Biochemist: The target is a bacterial PhnB-like domain-containing protein.

Target sequence: MRITPHLSFDGKCEEAFLEYQRILGGKIATMLKYGDSPMAKEVAPDSHNRIIHATLQINDFTLAGADTLHGDYKKPQGVFVILNFPEQLVAKKIFDSLSVGGEVYLPFEETFWSAGYAILVDRFGVPWKINCD

Starting minibinder: GVPEEIAERTEEIKALFEKSGIYNKPLMEGMQFTFDMSDEIAAENNLSDEKKASAFKVLVQQLKNIDDNLKEEIAKRQ

Here is the predicted structure of the unmutated complex.
């Protein structure tokens, strides 16, 4: 059994996954558009470039995602993807890159229980936590 | 300067891109981003050698992942 976070976007899934690949060094194993899928005839032409299914592999873990159809997108609440690092410097630099154009709820700082911790929502609407052991 | 392993792996990945003719912008930019982080960390005067080594270990793993991904793409095109 595996657990895979599935991220929803409002037309930004491809851009987001390419950025995550750039920052995290992962592999995009799937990037399928509605227009290239069996659903092409079921959706309006202006949805054909939206992503019906994407996967990004990072080491032994996978992030999945898709664009919702028009009007269905809701901002994620109460759930975070957490990135864990063994070292503060790489964690800080990855936090800085993910936070560009986003909103920082908690800047990357040491806490009583973490060597470095941050909370942000990136420019694509994805909520992240960064943790350094 | 950056550790020899990071420099060597980066040049190997660049050579694989050139030899294969594969165009994959996120992988190329990811390699460059990883190298730039390594260069910035190497230049940091306020860090112990031990902390730098821990950071470089993470970045070596990122370069390994990029290399593996590129080799996989090369294999698919043959």
């Amino acid at each position: 059994m595996r657990i895979t976070p599935h991220l929803s976007f409002d037309g930004k899934c491809e851009e987001a996954f390419l950025e995550y690949q750039r920052i995290l060094g992962g592999k995009i194993a799937t990037m399928l558009k509605y227009g290239d899928s069996p659903m092409a005839k079921e959706v309006a032409p202006d949805s054909h470039n939206r992503i019906i299914h994407a996967t990004l592999q990072i080491n032994d873990f996978t992030l999945a995602g898709a664009d919702t159809l028009h009007g269905d997108y809701k901002k994620p609440q109460g759930v975070f993807v957490i990135l864990n690092f063994p070292e503060q410097l790489v964690a800080k630099k990855i936090f800085d890159s993910l936070s560009v154009g986003g909103e920082v709820y908690l800047p990357f700082e040491e806490t009583f229980w973490s060597a470095g911790y941050a909370i942000l929502v990136d420019r694509f609407g994805v909520p992240w936590k960064i943790n350094c052991d | 300067g950056v550790p020899e392993e990071i420099a060597e792996r980066t040049e190997e990945i660049k050579a694989l891109f050139e030899k294969s003719g594969i165009y994959n912008k996120p992988l190329m930019e990811g390699m460059q981003f990883t190298f730039d982080m390594s260069d910035e960390i190497a230049a940091e005067n306020n860090l112990s050698d031990e902390k730098k080594a821990s950071a470089f270990k993470v970045l070596v793993q990122q370069l390994k992942n990029i290399d593996d991904n590129l080799k996989e793409e090369i294999a698919k095109r043959q």

The structures and binding effects here are model predictions, so experiments might show something different.

Binder A55, in helix 3, packs against target E87. How does A55V change predicted affinity?

Structural biologist: It falls. No reliable pose emerges, but branched valine may be too bulky here.

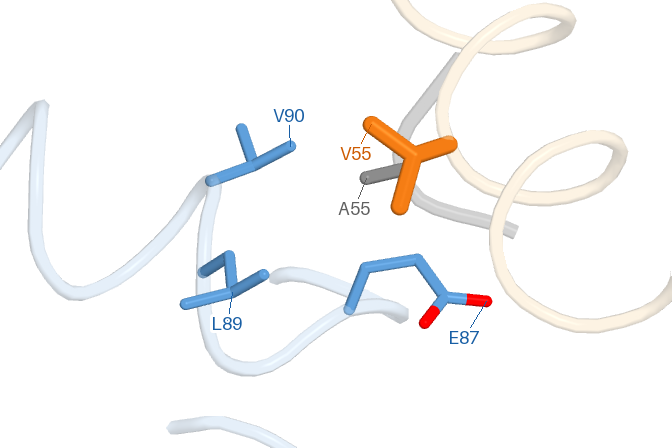
A55V near target E87, L89 and V90, with the old side chain gray, the new one orange and target residues blue. Only one of the repeated predictions is pictured each time, with dashes for its possible hydrogen bonds; the text counts only contacts that most of the models share.

Biochemist: Binder E40, in helix 2, forms a salt bridge with target K93. Does E40L strengthen, weaken or preserve predicted binding?

Structural biologist: Weakens it, by this estimate. The pose is uncertain, though leucine cannot pair with lysine's positive charge.

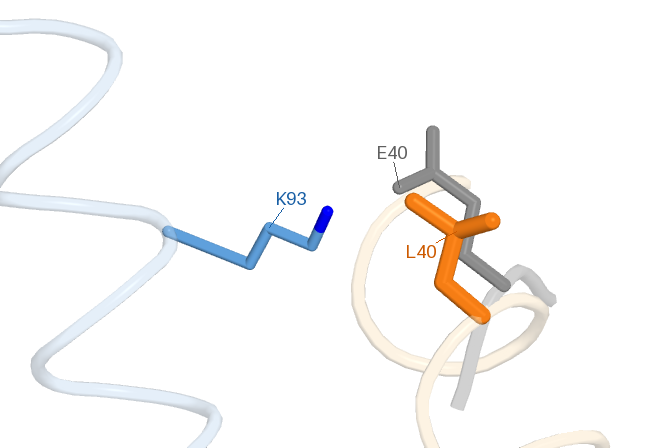
E40L beside target K93.

Biochemist: Binder F33, in helix 2, rests on target I23 and S97. What does F33I do to the modelled grip?

Structural biologist: Weakens it in the prediction, leaving no dependable pose. Isoleucine is also hydrophobic, so the ring's size or shape probably matters.

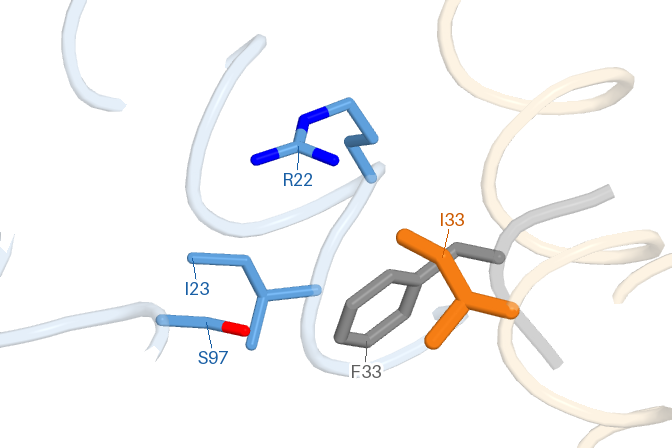
F33I near target R22, I23 and S97.

Biochemist: Binder N69, in helix 3, hydrogen-bonds to target G26's backbone and touches target K27. Would N69D be expected to raise or lower binding?

Structural biologist: Lower it, the model predicts. The placement is unresolved, but aspartate lacks the amide's hydrogen-bond donor, which that backbone may need.

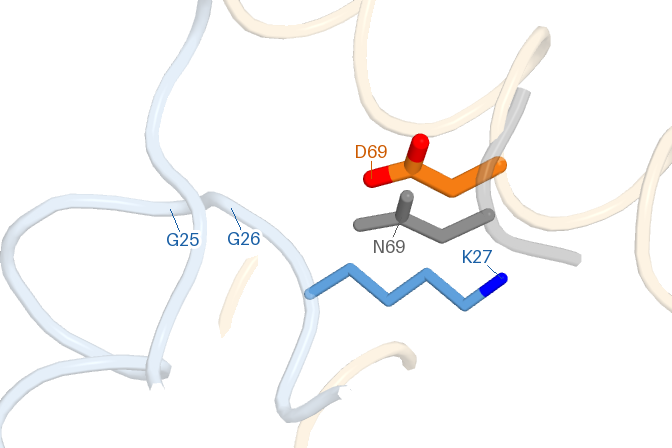
N69D near target G25, G26 and K27.

Biochemist: Binder P26, in helix 2, lies against target L18 and Q21, and F33 against target I23 and S97. Is computed binding enhanced by P26V with F33E?

Structural biologist: No, predicted binding is diminished, with no convincing pose. A charge beside target I23 could be costly, but the mutations' effects cannot be separated.

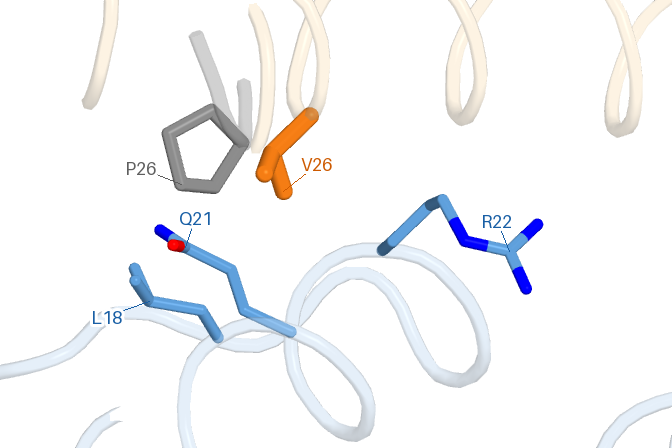
P26V near target L18, Q21 and R22.

Biochemist: Binder Q62, in helix 3, only grazes target I23, L24, G25, V90 and I94. Is Q62R harmful or helpful when paired with P26S, which replaces the proline against target L18 and Q21?

Structural biologist: Very helpful in the model, and this variant becomes the template. S26 hydrogen-bonds to target Q21 and the backbone of L18. R62 hydrogen-bonds to the backbone of target R22, I23 and L24. These end a helix, where exposed carbonyls plausibly suit arginine. This variant alone cannot divide the credit.

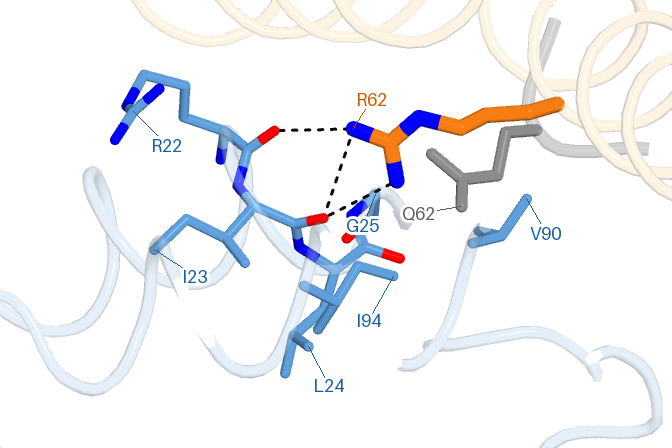
Q62R near target R22, I23, L24 and G25.

Biochemist: Binder A55 now touches target E87 and L89. What happens to predicted affinity with A55I?

Structural biologist: It falls sharply. Isoleucine keeps those neighbors, but the binder shifts, parting S26 from target Q21 and E29 from target R22. As with valine, room seems limited.

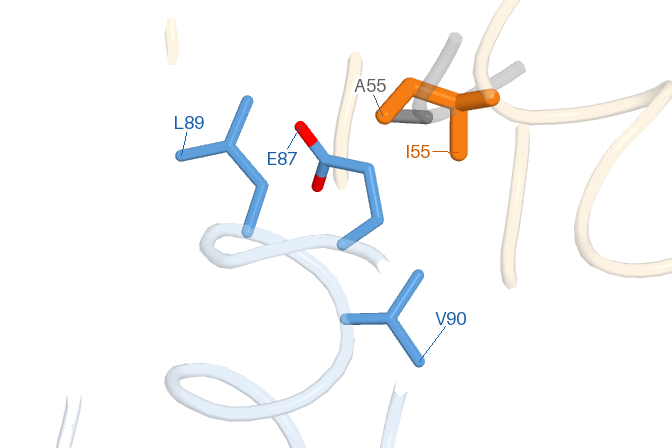
A55I near target E87, L89 and V90.

Biochemist: Does F33P, replacing the binder's ring against target I23 and S97, strengthen, weaken or preserve predicted binding?

Structural biologist: Weakens it greatly, by this estimate, and no trustworthy pose remains. Proline removes the aromatic surface and may also distort helix 2.

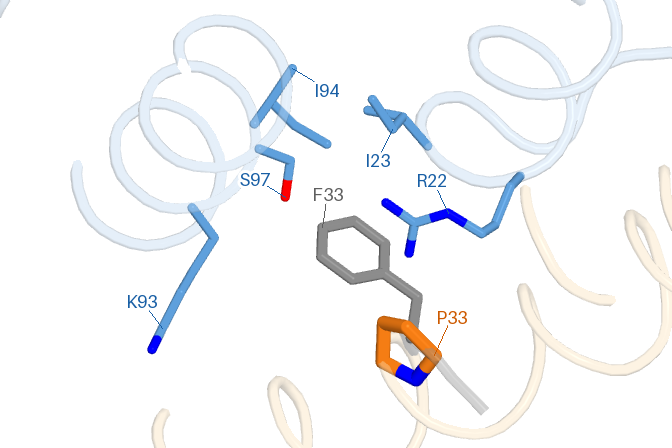
F33P near target I23, I94 and S97.

Biochemist: Binder M37, in helix 2, leans on target K93. Does M37Y tighten or loosen the modelled grip?

Structural biologist: The prediction is a much looser grip. The binder cannot be placed reliably, but a rigid ring may not fit where flexible methionine does.

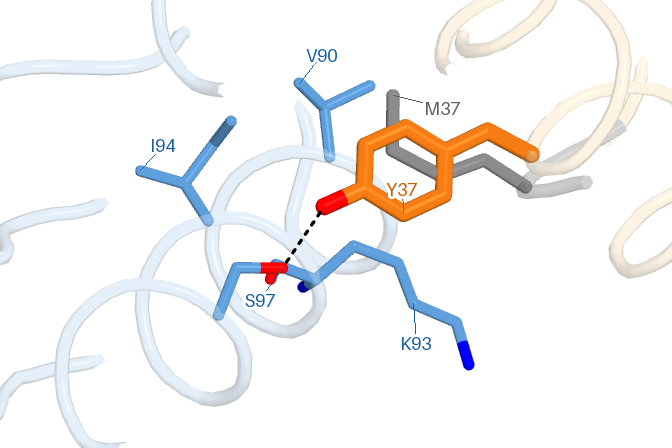
M37Y near target V90, K93 and I94.

Biochemist: Binder R62 hydrogen-bonds to the backbone of target R22, I23 and L24. Would reverting it with R62Q be expected to raise or lower binding?

Structural biologist: Lower it, according to the prediction. Glutamine touches target L24 but hydrogen-bonds only to I23's backbone. This isolates a benefit from arginine, probably its reach and extra donors. The drop is smaller than the paired gain, suggesting that binder S26 helps too.

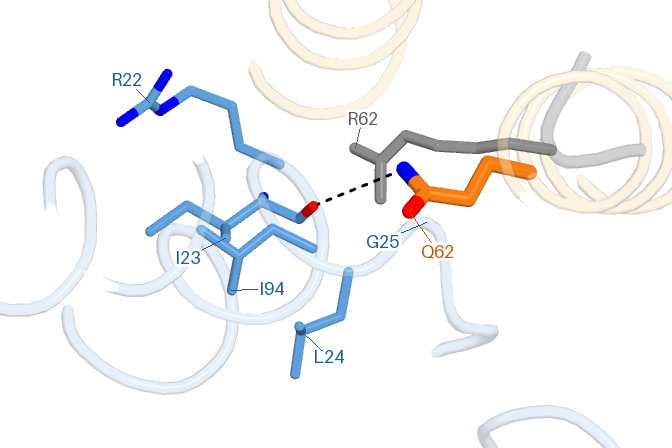
R62Q near target R22, I23 and L24.

Biochemist: Binder K76, in helix 3, has no steady target contact. Does K76A enhance computed binding?

Structural biologist: Yes, predicted binding is enhanced, and the template takes on K76A. Alanine makes no steady contact either. Binder S26 now packs against target L18, but the contacts do not really explain the gain.

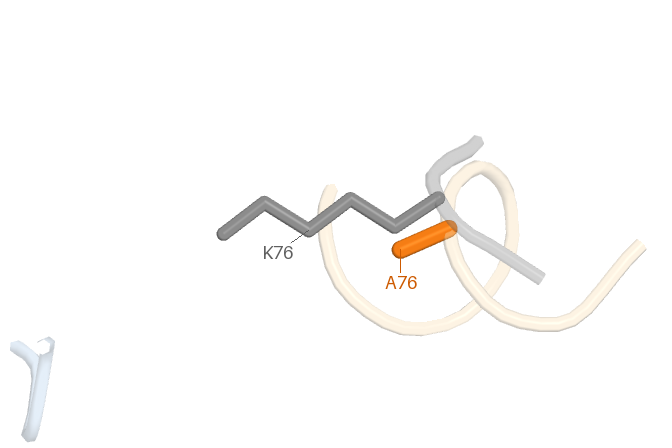
K76A, with no target residue close enough to draw.

Biochemist: Is M37F, at the binder's methionine against target K93, harmful or helpful?

Structural biologist: Very harmful, as modelled. The ring touches target V90 and K93, but binder E40, I41 and L59 lose their packing on target K93, L89 and V90, respectively. Like tyrosine, it may be too bulky and rigid.

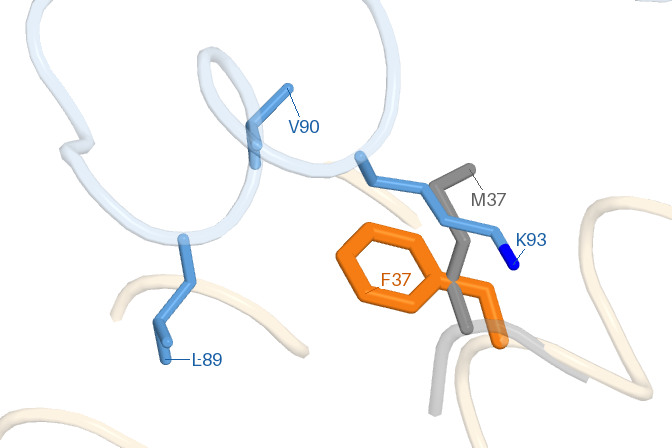
M37F near target L89, V90 and K93.

Biochemist: Binder V58, in helix 3, now sits against target V90. How does predicted affinity respond to V58A?

Structural biologist: It falls steeply. Alanine only brushes target E87, while binder A55 leaves target L89 and R62 loses its bond to target R22's backbone. Valine's hydrophobic bulk probably keeps this helix seated.

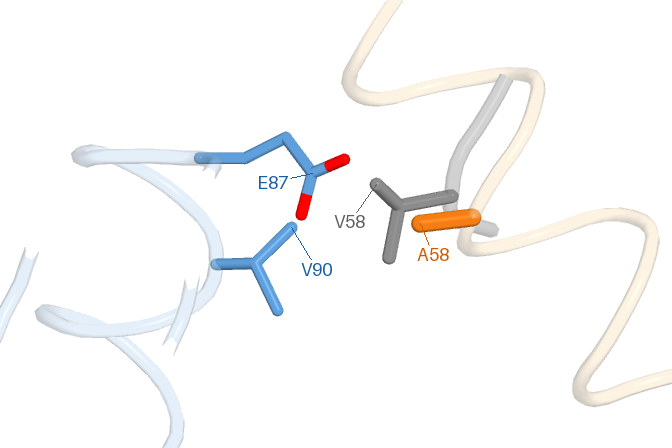
V58A near target E87 and V90.

Biochemist: Binder Y23, in a loop, makes no lasting target contact. Does Y23E strengthen, weaken or preserve predicted binding?

Structural biologist: Strengthens it, by this estimate, so Y23E joins the template. Glutamate also lacks a steady contact, leaving the gain unexplained.

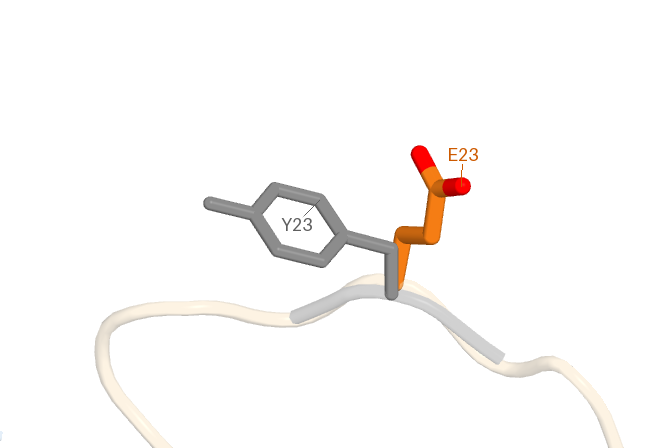
Y23E, with no target residue near enough to show.

Biochemist: Binder E29, in helix 2, packs against target R22. What does E29L do to the modelled grip?

Structural biologist: Weakens it greatly in the prediction. Leucine still touches R22, but binder S26, A55 and V58 lose their packing on target Q21, L89 and V90, respectively. Glutamate's charge may complement the arginine even without a steady salt bridge.

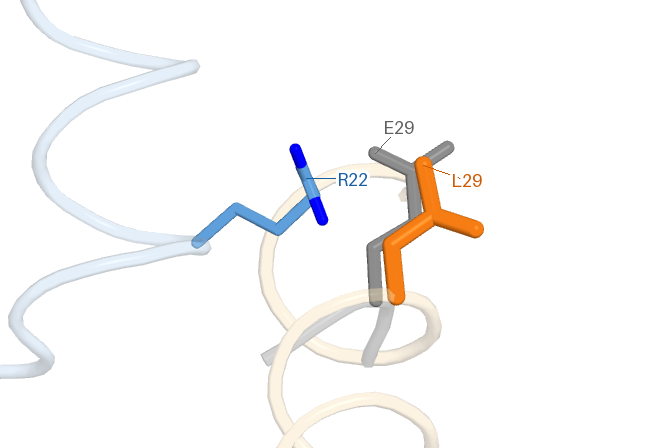
E29L beside target R22.

Biochemist: Would F33Q, at the binder's ring against target I23 and S97, be expected to raise or lower binding?

Structural biologist: It is predicted to lower it, by a lot. No credible pose emerges. Every replacement tried here lacks an aromatic ring, which suggests that this patch favors a broad, flat, nonpolar side chain.

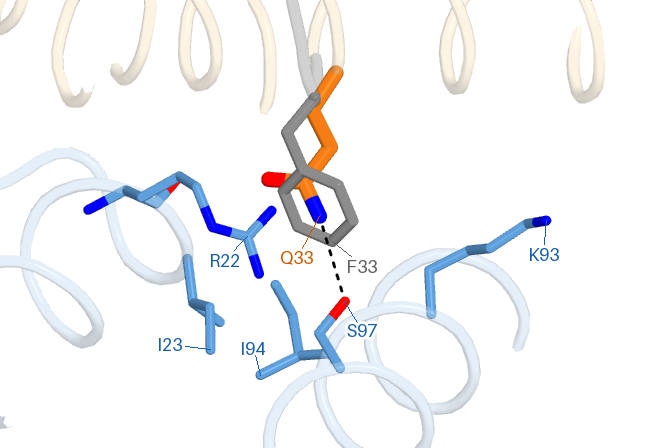
F33Q near target I23, I94 and S97.

Biochemist: Which design comes out best overall?

Structural biologist: The one carrying Y23E, P26S, Q62R and K76A. Its predicted binding is far better than the starting design's, and its interface is modelled with confidence.

Final sequence: GVPEEIAERTEEIKALFEKSGIENKSLMEGMQFTFDMSDEIAAENNLSDEKKASAFKVLVQRLKNIDDNLKEEIAARQ

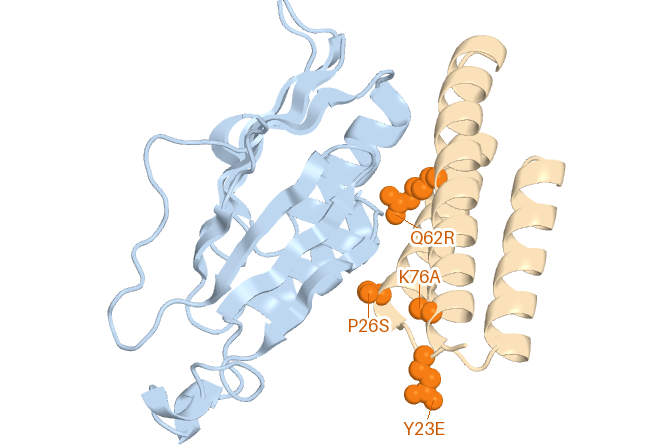
The final complex, with the target pale blue, the binder pale orange and side chains that differ from the start as orange spheres.

Biochemist: What does this target want from a binder?

Structural biologist: The predictions favor closely fitted packing bordered by polar contacts. On binder helix 2, that means aromatic F33 against target I23 and S97, flexible M37 against target K93, and acidic E29 and E40 facing target R22 and K93. Small, polar S26 appears to suit target L18 and Q21.

On binder helix 3, they favor small A55 beside target L89, hydrophobic V58 against target V90, and hydrogen-bond donors for the target's backbone: R62 for R22 through L24, and N69 for G26. Binder I41, L47 and L59 add packing on target L89 and V90, and E72 pairs with target K27, though these positions are untested. Binder E23 and A76 are favored for unclear reasons.

The predictions argue against losing the ring at binder position 33, adding one at 37, enlarging 55, shrinking 58, replacing the acids at 29 and 40 with leucine, or giving up donors at 62 and 69.